# Tuning a nanobody against an HMA domain-containing protein

The target is an HMA domain-containing protein from a Dehalococcoidia bacterium, possibly just one domain of it. The binder is a 124-residue nanobody.

Target sequence: MTMQLVERADTVRVTAGPFRTFSQIAEFQTTVARLQGVSSARIQSAQRGVLVLDVDYDGLVPLHVRLRELRDARWTQVQAAEDAVEIAVA

Starting nanobody: QVQLQESGGGLVQAGGSLRLSCTVSGRISSNGFLGWFRQAAGKGREFVAAMLVSGDSTYHTDSVKGRFTISKDSAKNTMYLQMNSLKPEDTAVYYCAHIALPTGRGEGGPSINWGQGTQVTVSS

Co-folded model of the target and the binder:
Amino acid sequence: MTMQLVERADTVRVTAGPFRTFSQIAEFQTTVARLQGVSSARIQSAQRGVLVLDVDYDGLVPLHVRLRELRDARWTQVQAAEDAVEIAVA
Amino acid sequence: QVQLQESGGGLVQAGGSLRLSCTVSGRISSNGFLGWFRQAAGKGREFVAAMLVSGDSTYHTDSVKGRFTISKDSAKNTMYLQMNSLKPEDTAVYYCAHIALPTGRGEGGPSINWGQGTQVTVSS
């Protein structure tokens, strides 16, 4: 009856920036970490305001779609694939 | 539980240099930052610099870029703030901080553990 109850999360690399402030970096990471379907959002680097996250995600809606729903006018999704998302910040 | 202990504050003339140290003990989240904040009299606490706990990535607020350098010595569990070309407006209590970011859902926002603070006074 209940098979495959535990789905293995896929890791999506999210690259976002450049952010101007440390608070913007922390806010973005925290927003991603709290998305439904995200079990982990780990910071890999934050050089020169460019944040790289590894995100373990098991939601049915692709992560880049969730991220597009969150962005404000200054965030533009530059590239999206199943395992990688790039977001430009104005 | 993380504990942070600052040292190295004091009185210095404008144009001088000072190095702050922060000894870190206890459990540190690998998904986060160690950093420095400062609070001038009558003002709120402001961000100065931070570095990634798991790596060498650093970030400095614009007003200190080129003058202040954050670094760490992982063998000594110590973070430093090298402050050069000091100005009177750098006068403040400087706080070491551990900024832990949530890993996943169900967590609150970032959490911050503070040290006790060390006074830096820059005379003109």
């Amino acid at each position: 009856m209940t098979m495959q109850l535990v789905e293995r999360a896929d890791t999506v690399r999210v690259t976002a920036g450049p952010f101007r402030t440390f608070s913007q970096i922390a806010e973005f990471q925290t927003t991603v970490a709290r998305l439904q379907g995200v079990s982990s959002a780990r910071i890999q680097s934050a050089q020169r305001g460019v944040l790289v996250l590894d995100v373990d995600y098991d939601g049915l809606v692709p992560l880049h779609v969730r991220l597009r729903e969150l962005r404000d006018a200054r965030w533009t999704q530059v590239q999206a694939a199943e395992d990688a998302v790039e977001i430009a910040v104005a | 539980q993380v504990q942070l202990q600052e040292s190295g504050g004091g009185l210095v003339q404008a144009g001088g240099s000072l190095r702050l140290s922060c000894t870190v003990s206890g459990r540190i989240s690998s998904n986060g930052f160690l950093g420095w904040f400062r609070q001038a009299a009558g003002k709120g606490r402001e961000f100065v610099a931070a570095m990634l706990v798991s790596g060498d990535s650093t970030y400095h607020t614009d007003s200190v870029k080129g003058r202040f350098t954050i670094s760490k010595d992982s063998a000594k569990n110590t973070m430093y703030l090298q402050m050069n070309s000091l100005k009177p407006e750098d006068t403040a209590v400087y706080y070491c901080a551990h900024i832990a970011l949530p890993t996943g859902r169900g967590e609150g926002g970032p959490s911050i553990n503070w040290g006790q603070g060390t006074q830096v006074t820059v005379s003109s």

The site combines a helical face (target Phe22 to Arg34), a short loop (Leu35 to Val38) and strand residues Ser39 to Gln47. Numbering runs sequentially along each chain, not by an antibody scheme. All structures and binding outcomes here are computed, not measured.

Every swap is in the nanobody, and each mutant is built on and compared with the baseline, the best design so far.

## 1. Pro102Lys

Pro102 in CDR3 rests against target Thr30, and its backbone hydrogen-bonds to Gln29. Basically, Pro102Lys pushes predicted binding downward. No reliable pose emerges, perhaps because this version of the loop depends on proline's stiffness.

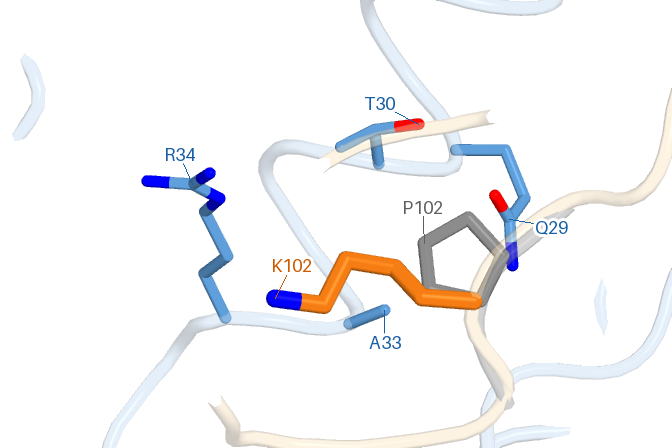
Pro102Lys near target Gln29, Thr30, Ala33 and Arg34, with the old side chain gray, the new one orange and target residues blue. The close-ups each come from a single predicted structure, whose polar contacts are dashed; the text counts only contacts that most of the models share.

## 2. Phe33His, Gly104Phe and Arg105Tyr

Phe33 in CDR1 contacts target Phe22, Ile43 and Ala46. In CDR3, Gly104 grazes target Ala33, Val38 and Ser39, while Arg105 lies along Arg34 to Gln36, hydrogen-bonding to the Ala33 and Arg34 backbone.

With all three swaps, predicted affinity worsens and the placement becomes uncertain. Polar histidine may suit that greasy patch poorly, but no swap can be blamed individually.

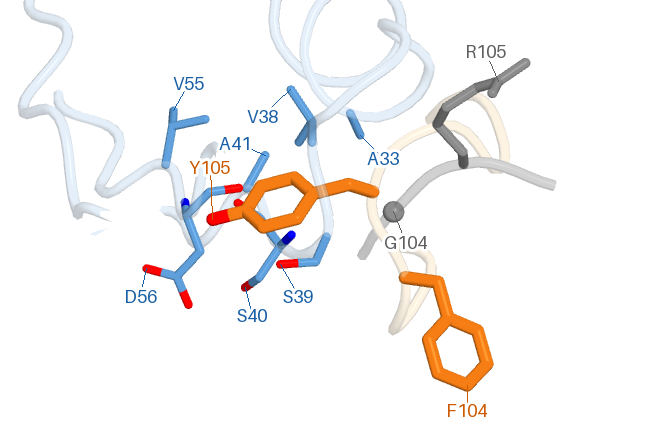
Arg105Tyr and Gly104Phe, laid onto the baseline pose near target Ala33 and Val38 to Ala41.

## 3. Leu101Arg

Leu101 in CDR3 sits against target Ala26 and Gln29. Following Leu101Arg, the target is expected to be bound more weakly than by the baseline. There is no dependable pose; a long, charged side chain probably fits badly where leucine covered the helix.

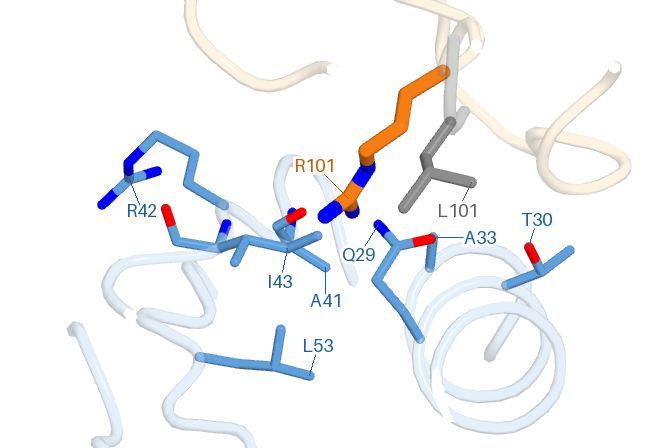
Leu101Arg, overlaid on the baseline pose near target Gln29, Ala33 and Ile43.

## 4. Ser111Thr

Ser111 in CDR3 makes no lasting target contact. Ser111Thr is predicted to be about binding-neutral, so the baseline stands. Threonine also stays clear, presumably leaving its extra methyl nothing to grip.

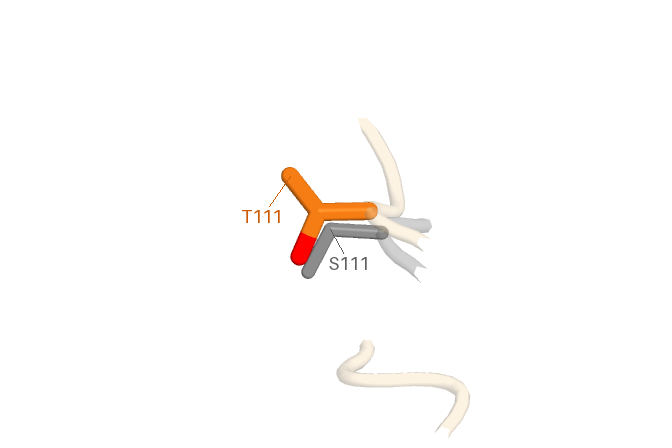
Ser111Thr, with no target residue close enough to draw.

## 5. Arg105Tyr

This swap now comes alone, replacing the arginine that runs along target Arg34, Leu35 and Gln36. Relative to the baseline, it makes a roughly equivalent binder in the model and is not kept.

Tyrosine retains the Leu35 and Gln36 packing and the backbone bond to Ala33. It loses Arg34 but adds a backbone bond to Val38, while binder Pro102 picks up target Ala33. That looks like an even trade, with the positive charge dispensable.

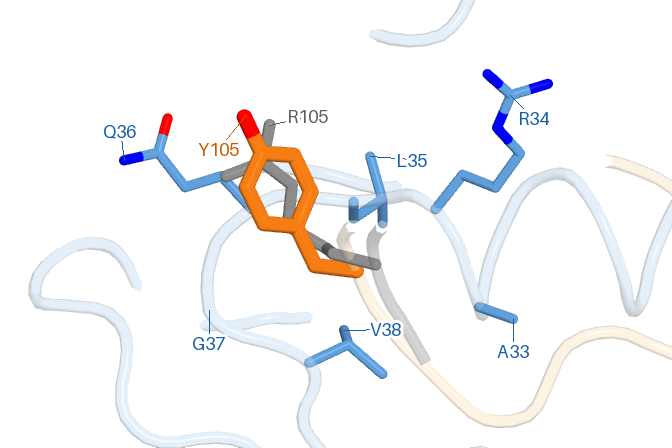
Arg105Tyr beside target Ala33 to Val38.

## 6. Phe33Tyr

Binder Phe33 nestles among target Phe22, Ile43 and Ala46. Basically, adding a hydroxyl sends modelled binding down. The complex has no convincing arrangement, possibly because this nonpolar spot offers the hydroxyl neither room nor a partner.

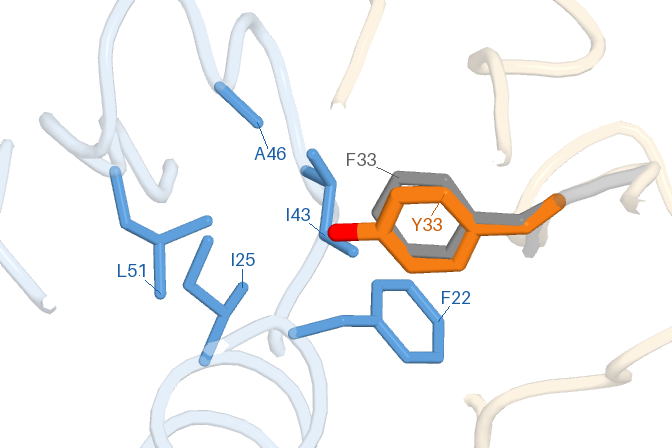
Phe33Tyr, laid onto the baseline pose near target Phe22, Ile25, Ile43 and Ala46.

## 7. Ser57Arg

Ser57 in CDR2 touches target Ala46 and hydrogen-bonds to its backbone. With Ser57Arg in, predicted affinity drops and the pose is unresolved. Arginine is plausibly too long to reproduce serine's close approach.

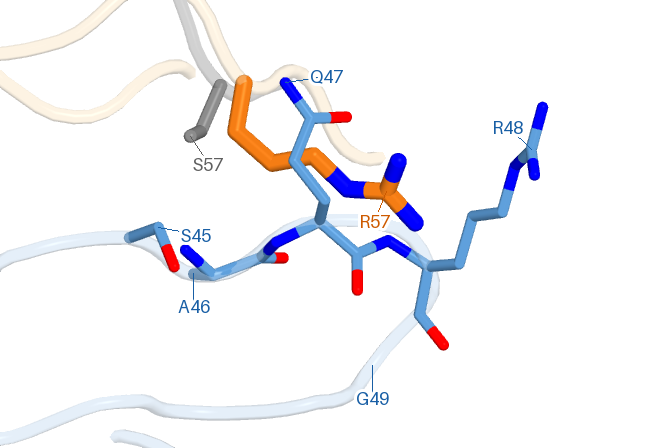
Ser57Arg, overlaid on the baseline pose near target Ser45 to Gly49.

## 8. Phe33Val

Valine now replaces the ring that meets target Phe22, Ile43 and Ala46. Following Phe33Val, the target should be bound less well, by prediction. No trustworthy pose results. Being hydrophobic is apparently not enough: the site seems to want phenylalanine's size and shape too.

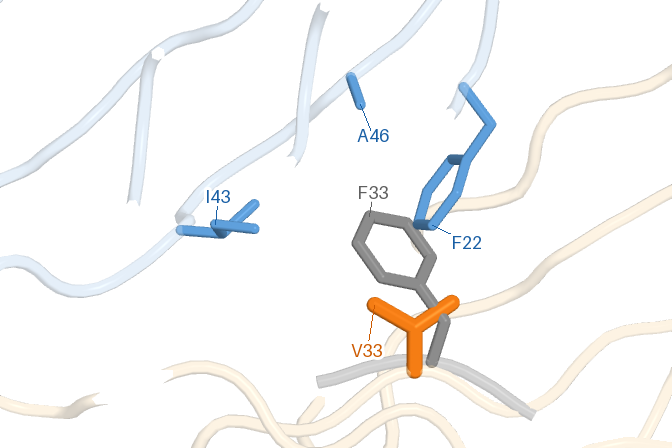
Phe33Val near target Phe22, Ile43 and Ala46.

## 9. Asn31Glu, Pro102Ile and Gly104Arg

Asn31 in CDR1 hydrogen-bonds to the backbone of target Ala41 and Ile43. Pro102 meets target Gln29 and Thr30, and Gly104 skims Ala33, Val38 and Ser39.

The combination is a loss for predicted binding, with no clear docking. Glutamate lacks asparagine's donor group and arginine could crowd the strand, but their effects and isoleucine's cannot be separated.

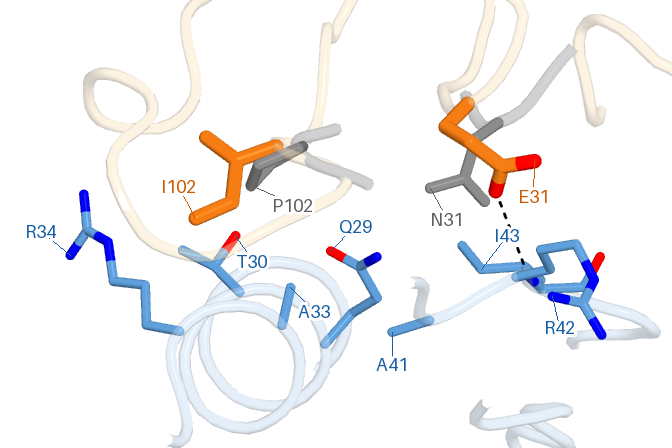
Pro102Ile and Asn31Glu near target Gln29, Thr30, Ala33 and Ala41 to Ile43.

## 10. Ser30Asp, Pro102Lys and Arg105Tyr

Ser30 in CDR1 has no regular partner, Pro102 contacts target Gln29 and Thr30, and Arg105 spans Ala33 to Gln36. Relative to the baseline, this trio makes a better predicted binder and becomes the new baseline.

Lys102 keeps the backbone bond to target Gln29 and leans on Ala33 and Arg34. Tyr105 behaves as in mutant 5, Asp30 has no consistent contact, and binder Thr103 loses its packing against target Ser40. Since lysine alone was unfavorable and tyrosine neutral, the swaps appear to depend on one another. Perhaps lysine covers the Arg34 surface that Arg105 vacates.

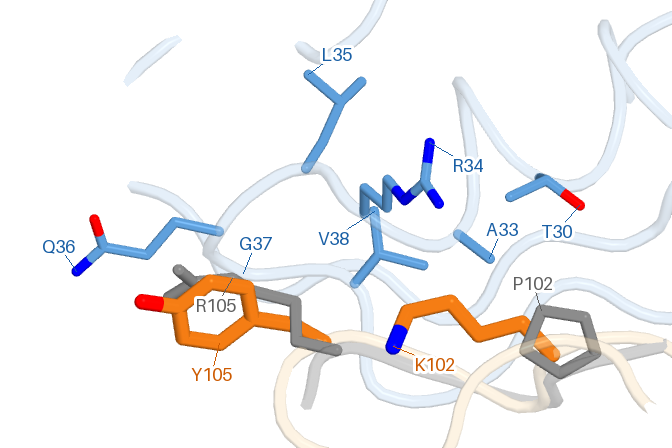
Arg105Tyr and Pro102Lys near target Thr30 and Ala33 to Val38.

## 11. Asn31Tyr

Binder Asn31 bonds to the target backbone at Ala41 and Ile43. Basically, Asn31Tyr pushes computed binding sharply downward. No credible pose remains. A small amide can both donate to and accept from a strand edge, which a bulky ring probably cannot imitate.

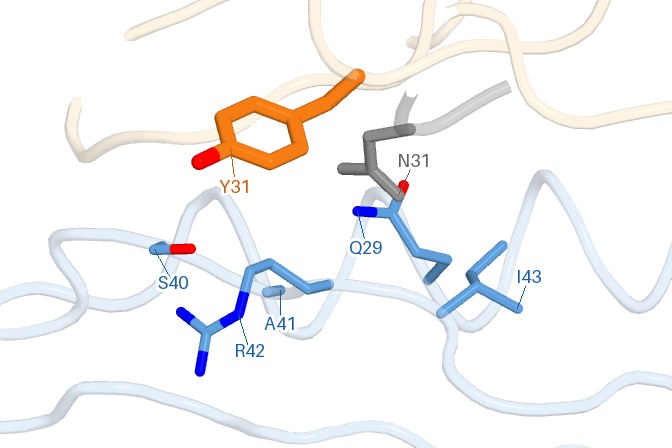
Asn31Tyr near target Gln29 and Ser40 to Ile43.

## 12. Ile112Thr

Ile112 in CDR3 has no persistent target contact. With Ile112Thr, predicted affinity is roughly maintained, and the baseline stays. Threonine remains off the interface. A salt bridge appears between binder Asp30 and target Arg42, without an evident payoff.

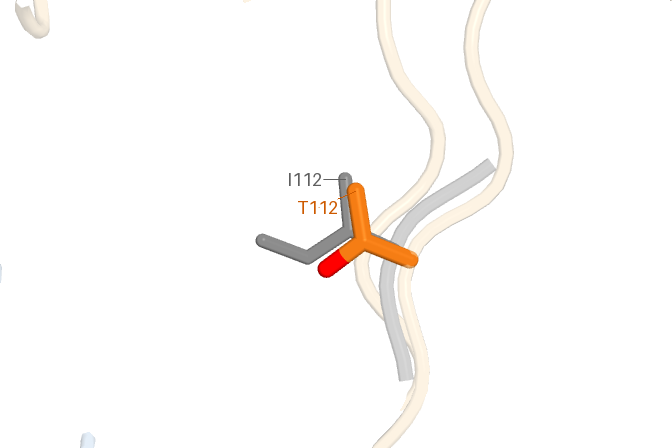
Ile112Thr, with no target residue within drawing range.

## 13. Val53Thr

Val53 in CDR2 does not regularly touch the target. Following Val53Thr, the target is predicted to be bound better, and the swap is carried forward.

Threonine makes no steady contact either, but binder Asp30 pairs with target Arg42 and binder Thr103 regains Ser40. The effect may be indirect, through loop positioning. The salt bridge alone is a doubtful explanation, since mutant 12 also has it.

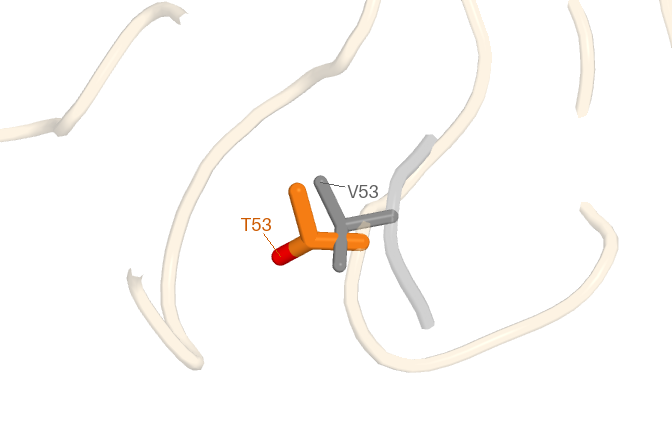
Val53Thr, with no target residue near enough to show.

## 14. Tyr59Ile

In the current baseline, Tyr59 in CDR2 only brushes target Phe22, Ala46 and Gly49. Tyr59Ile is a large gain for predicted binding and joins the baseline.

Ile59 packs against target Phe22. A compact, branched hydrophobe likely fits beside that ring better than tyrosine, extending the cluster of binder Phe33, Phe47, Ala50 and Ile99.

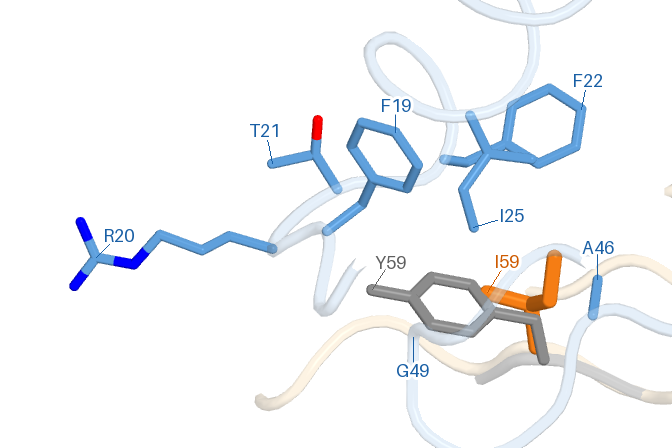
Tyr59Ile near target Phe22, Ile25, Ala46 and Gly49.

## 15. Ala100Ser, Glu107Asp and Gly108Ser

None of these CDR3 residues holds a contact in the baseline. The mutant is predicted to be an about equivalent binder and is set aside. Asp107 just grazes target Ser39 and both serines stay away, which likely explains the indifference.

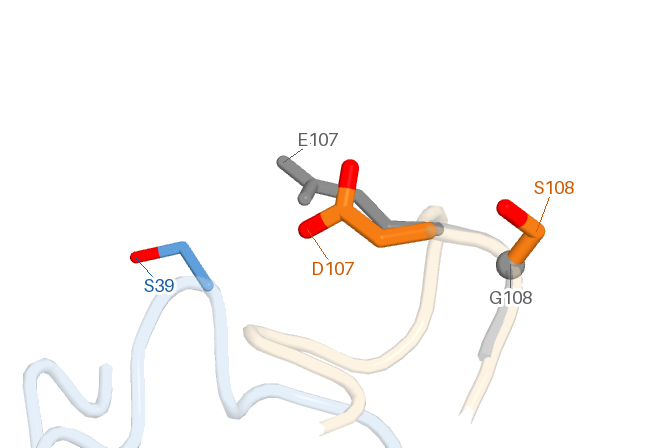
Glu107Asp and Gly108Ser near target Ser39.

## 16. Asp30Ser, Ser54Thr and Gly104Pro

Asp30 forms the salt bridge with target Arg42, Ser54 in CDR2 skims Ile43, and Gly104 lightly touches Ala33 and Val38 to Ser40. Basically, these swaps push predicted binding far downward.

Ser30 and Thr54 make no stable contact. Pro104 presses on target Val38 and Ser39, but binder Thr103 loses Ser40 and its backbone bond to Ala41, and Tyr105 loses its bond to Ala33. New contacts from binder Ser57, Ile59 and Lys102 do not compensate. Proline may distort CDR3's backbone pairing, though the lost salt bridge could also matter.

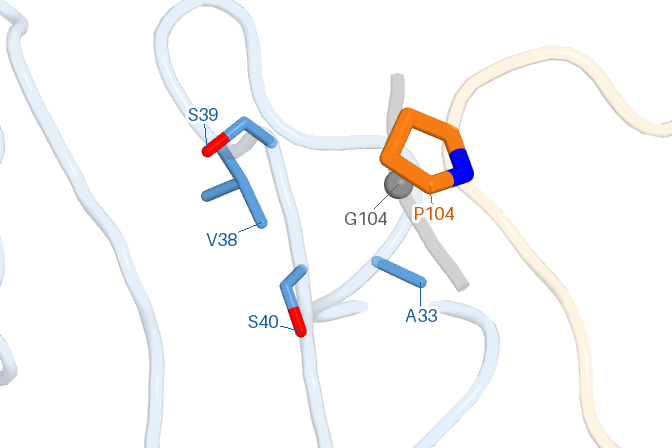
Gly104Pro near target Ala33 and Val38 to Ser40.

## 17. Gly108Ser

Gly108 in CDR3 has no sustained target contact. With this swap alone, modelled affinity holds about level, leaving the baseline unchanged. Serine stays clear too, suggesting the loop has room for it.

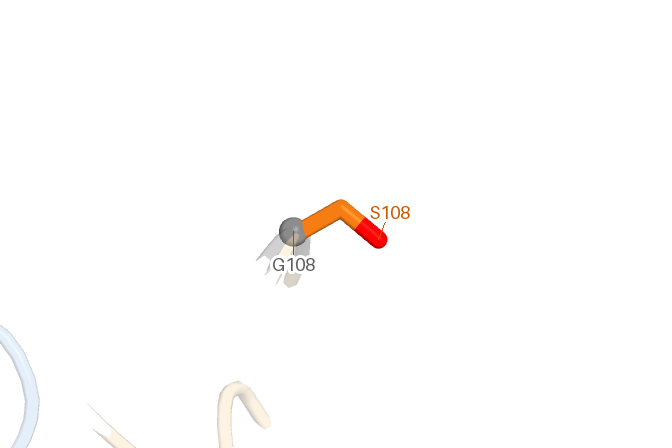
Gly108Ser, with no target residue close enough to include.

## 18. Asn31Ser, Leu52Ile and Ser57Asp

Asn31 bonds to the backbone of target Ala41 and Ile43 and rests on Arg42. Leu52 in CDR2 contacts Ile43, while Ser57 touches Ser45 and bonds to Ala46. Following these swaps, the target is expected to be bound worse than by the baseline.

Ile52 retains target Ile43 and Asp57 adds a hydrogen bond to Gln47, but Ser31 holds only Ala41. Binder Ser54 and Ile59 gain contacts, while the Asp30 salt bridge and some Leu101 and Thr103 packing disappear. A looser grip on the strand is a plausible cause, though no swap is isolated.

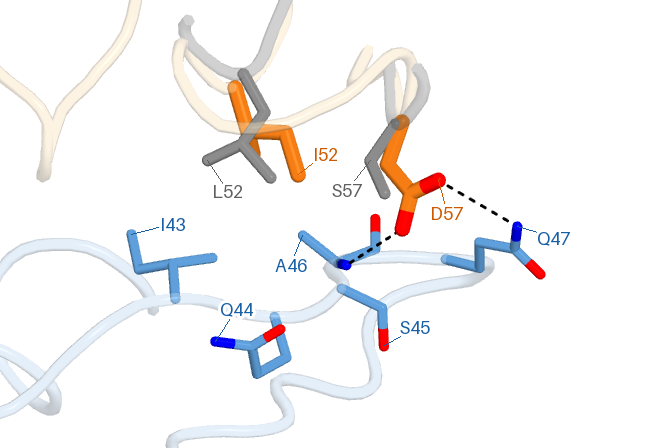
Ser57Asp and Leu52Ile beside target Ile43 to Gln47.

## What this target wants

The best design is mutant 14, carrying Ser30Asp, Val53Thr, Tyr59Ile, Pro102Lys and Arg105Tyr. It has a confidently modelled interface and far better predicted binding than the start.

Best design: QVQLQESGGGLVQAGGSLRLSCTVSGRISDNGFLGWFRQAAGKGREFVAAMLTSGDSTIHTDSVKGRFTISKDSAKNTMYLQMNSLKPEDTAVYYCAHIALKTGYGEGGPSINWGQGTQVTVSS

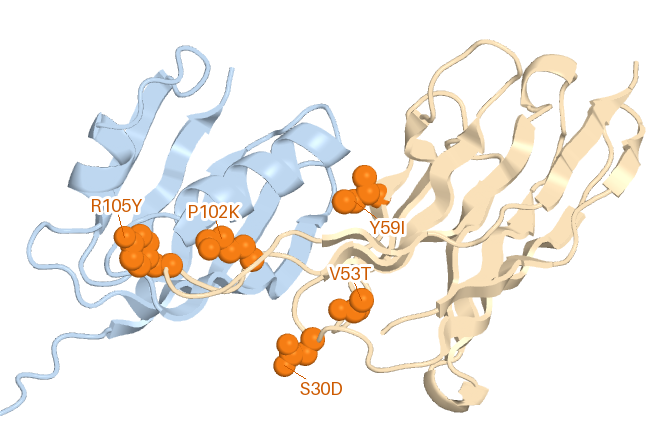
The whole final complex, with the target pale blue, the binder pale orange and side chains that differ from the start as orange spheres.

The predictions favor nonpolar packing around target Phe22 and Ile43, with phenylalanine at binder position 33, isoleucine at 59 and leucine at 101. Along the target strand, they favor hydrogen bonds to the backbone from a small amide at binder 31, a short polar residue at 57 and the main chain of Thr103.

At the helix end and loop, they favor binder Lys102 and Tyr105 in combination with Asp30, which can reach target Arg42. Thr53 seems to help indirectly, while the modest swaps at binder 100, 107, 108, 111 and 112 matter little.

The predictions argue against arginine at binder 57 or 101, a ring at 31, and a smaller or more polar residue at 33. Glycine looks safest at 104, although its replacements only appear alongside other swaps. Avoid trading the backbone hydrogen bonds for extra side-chain contact.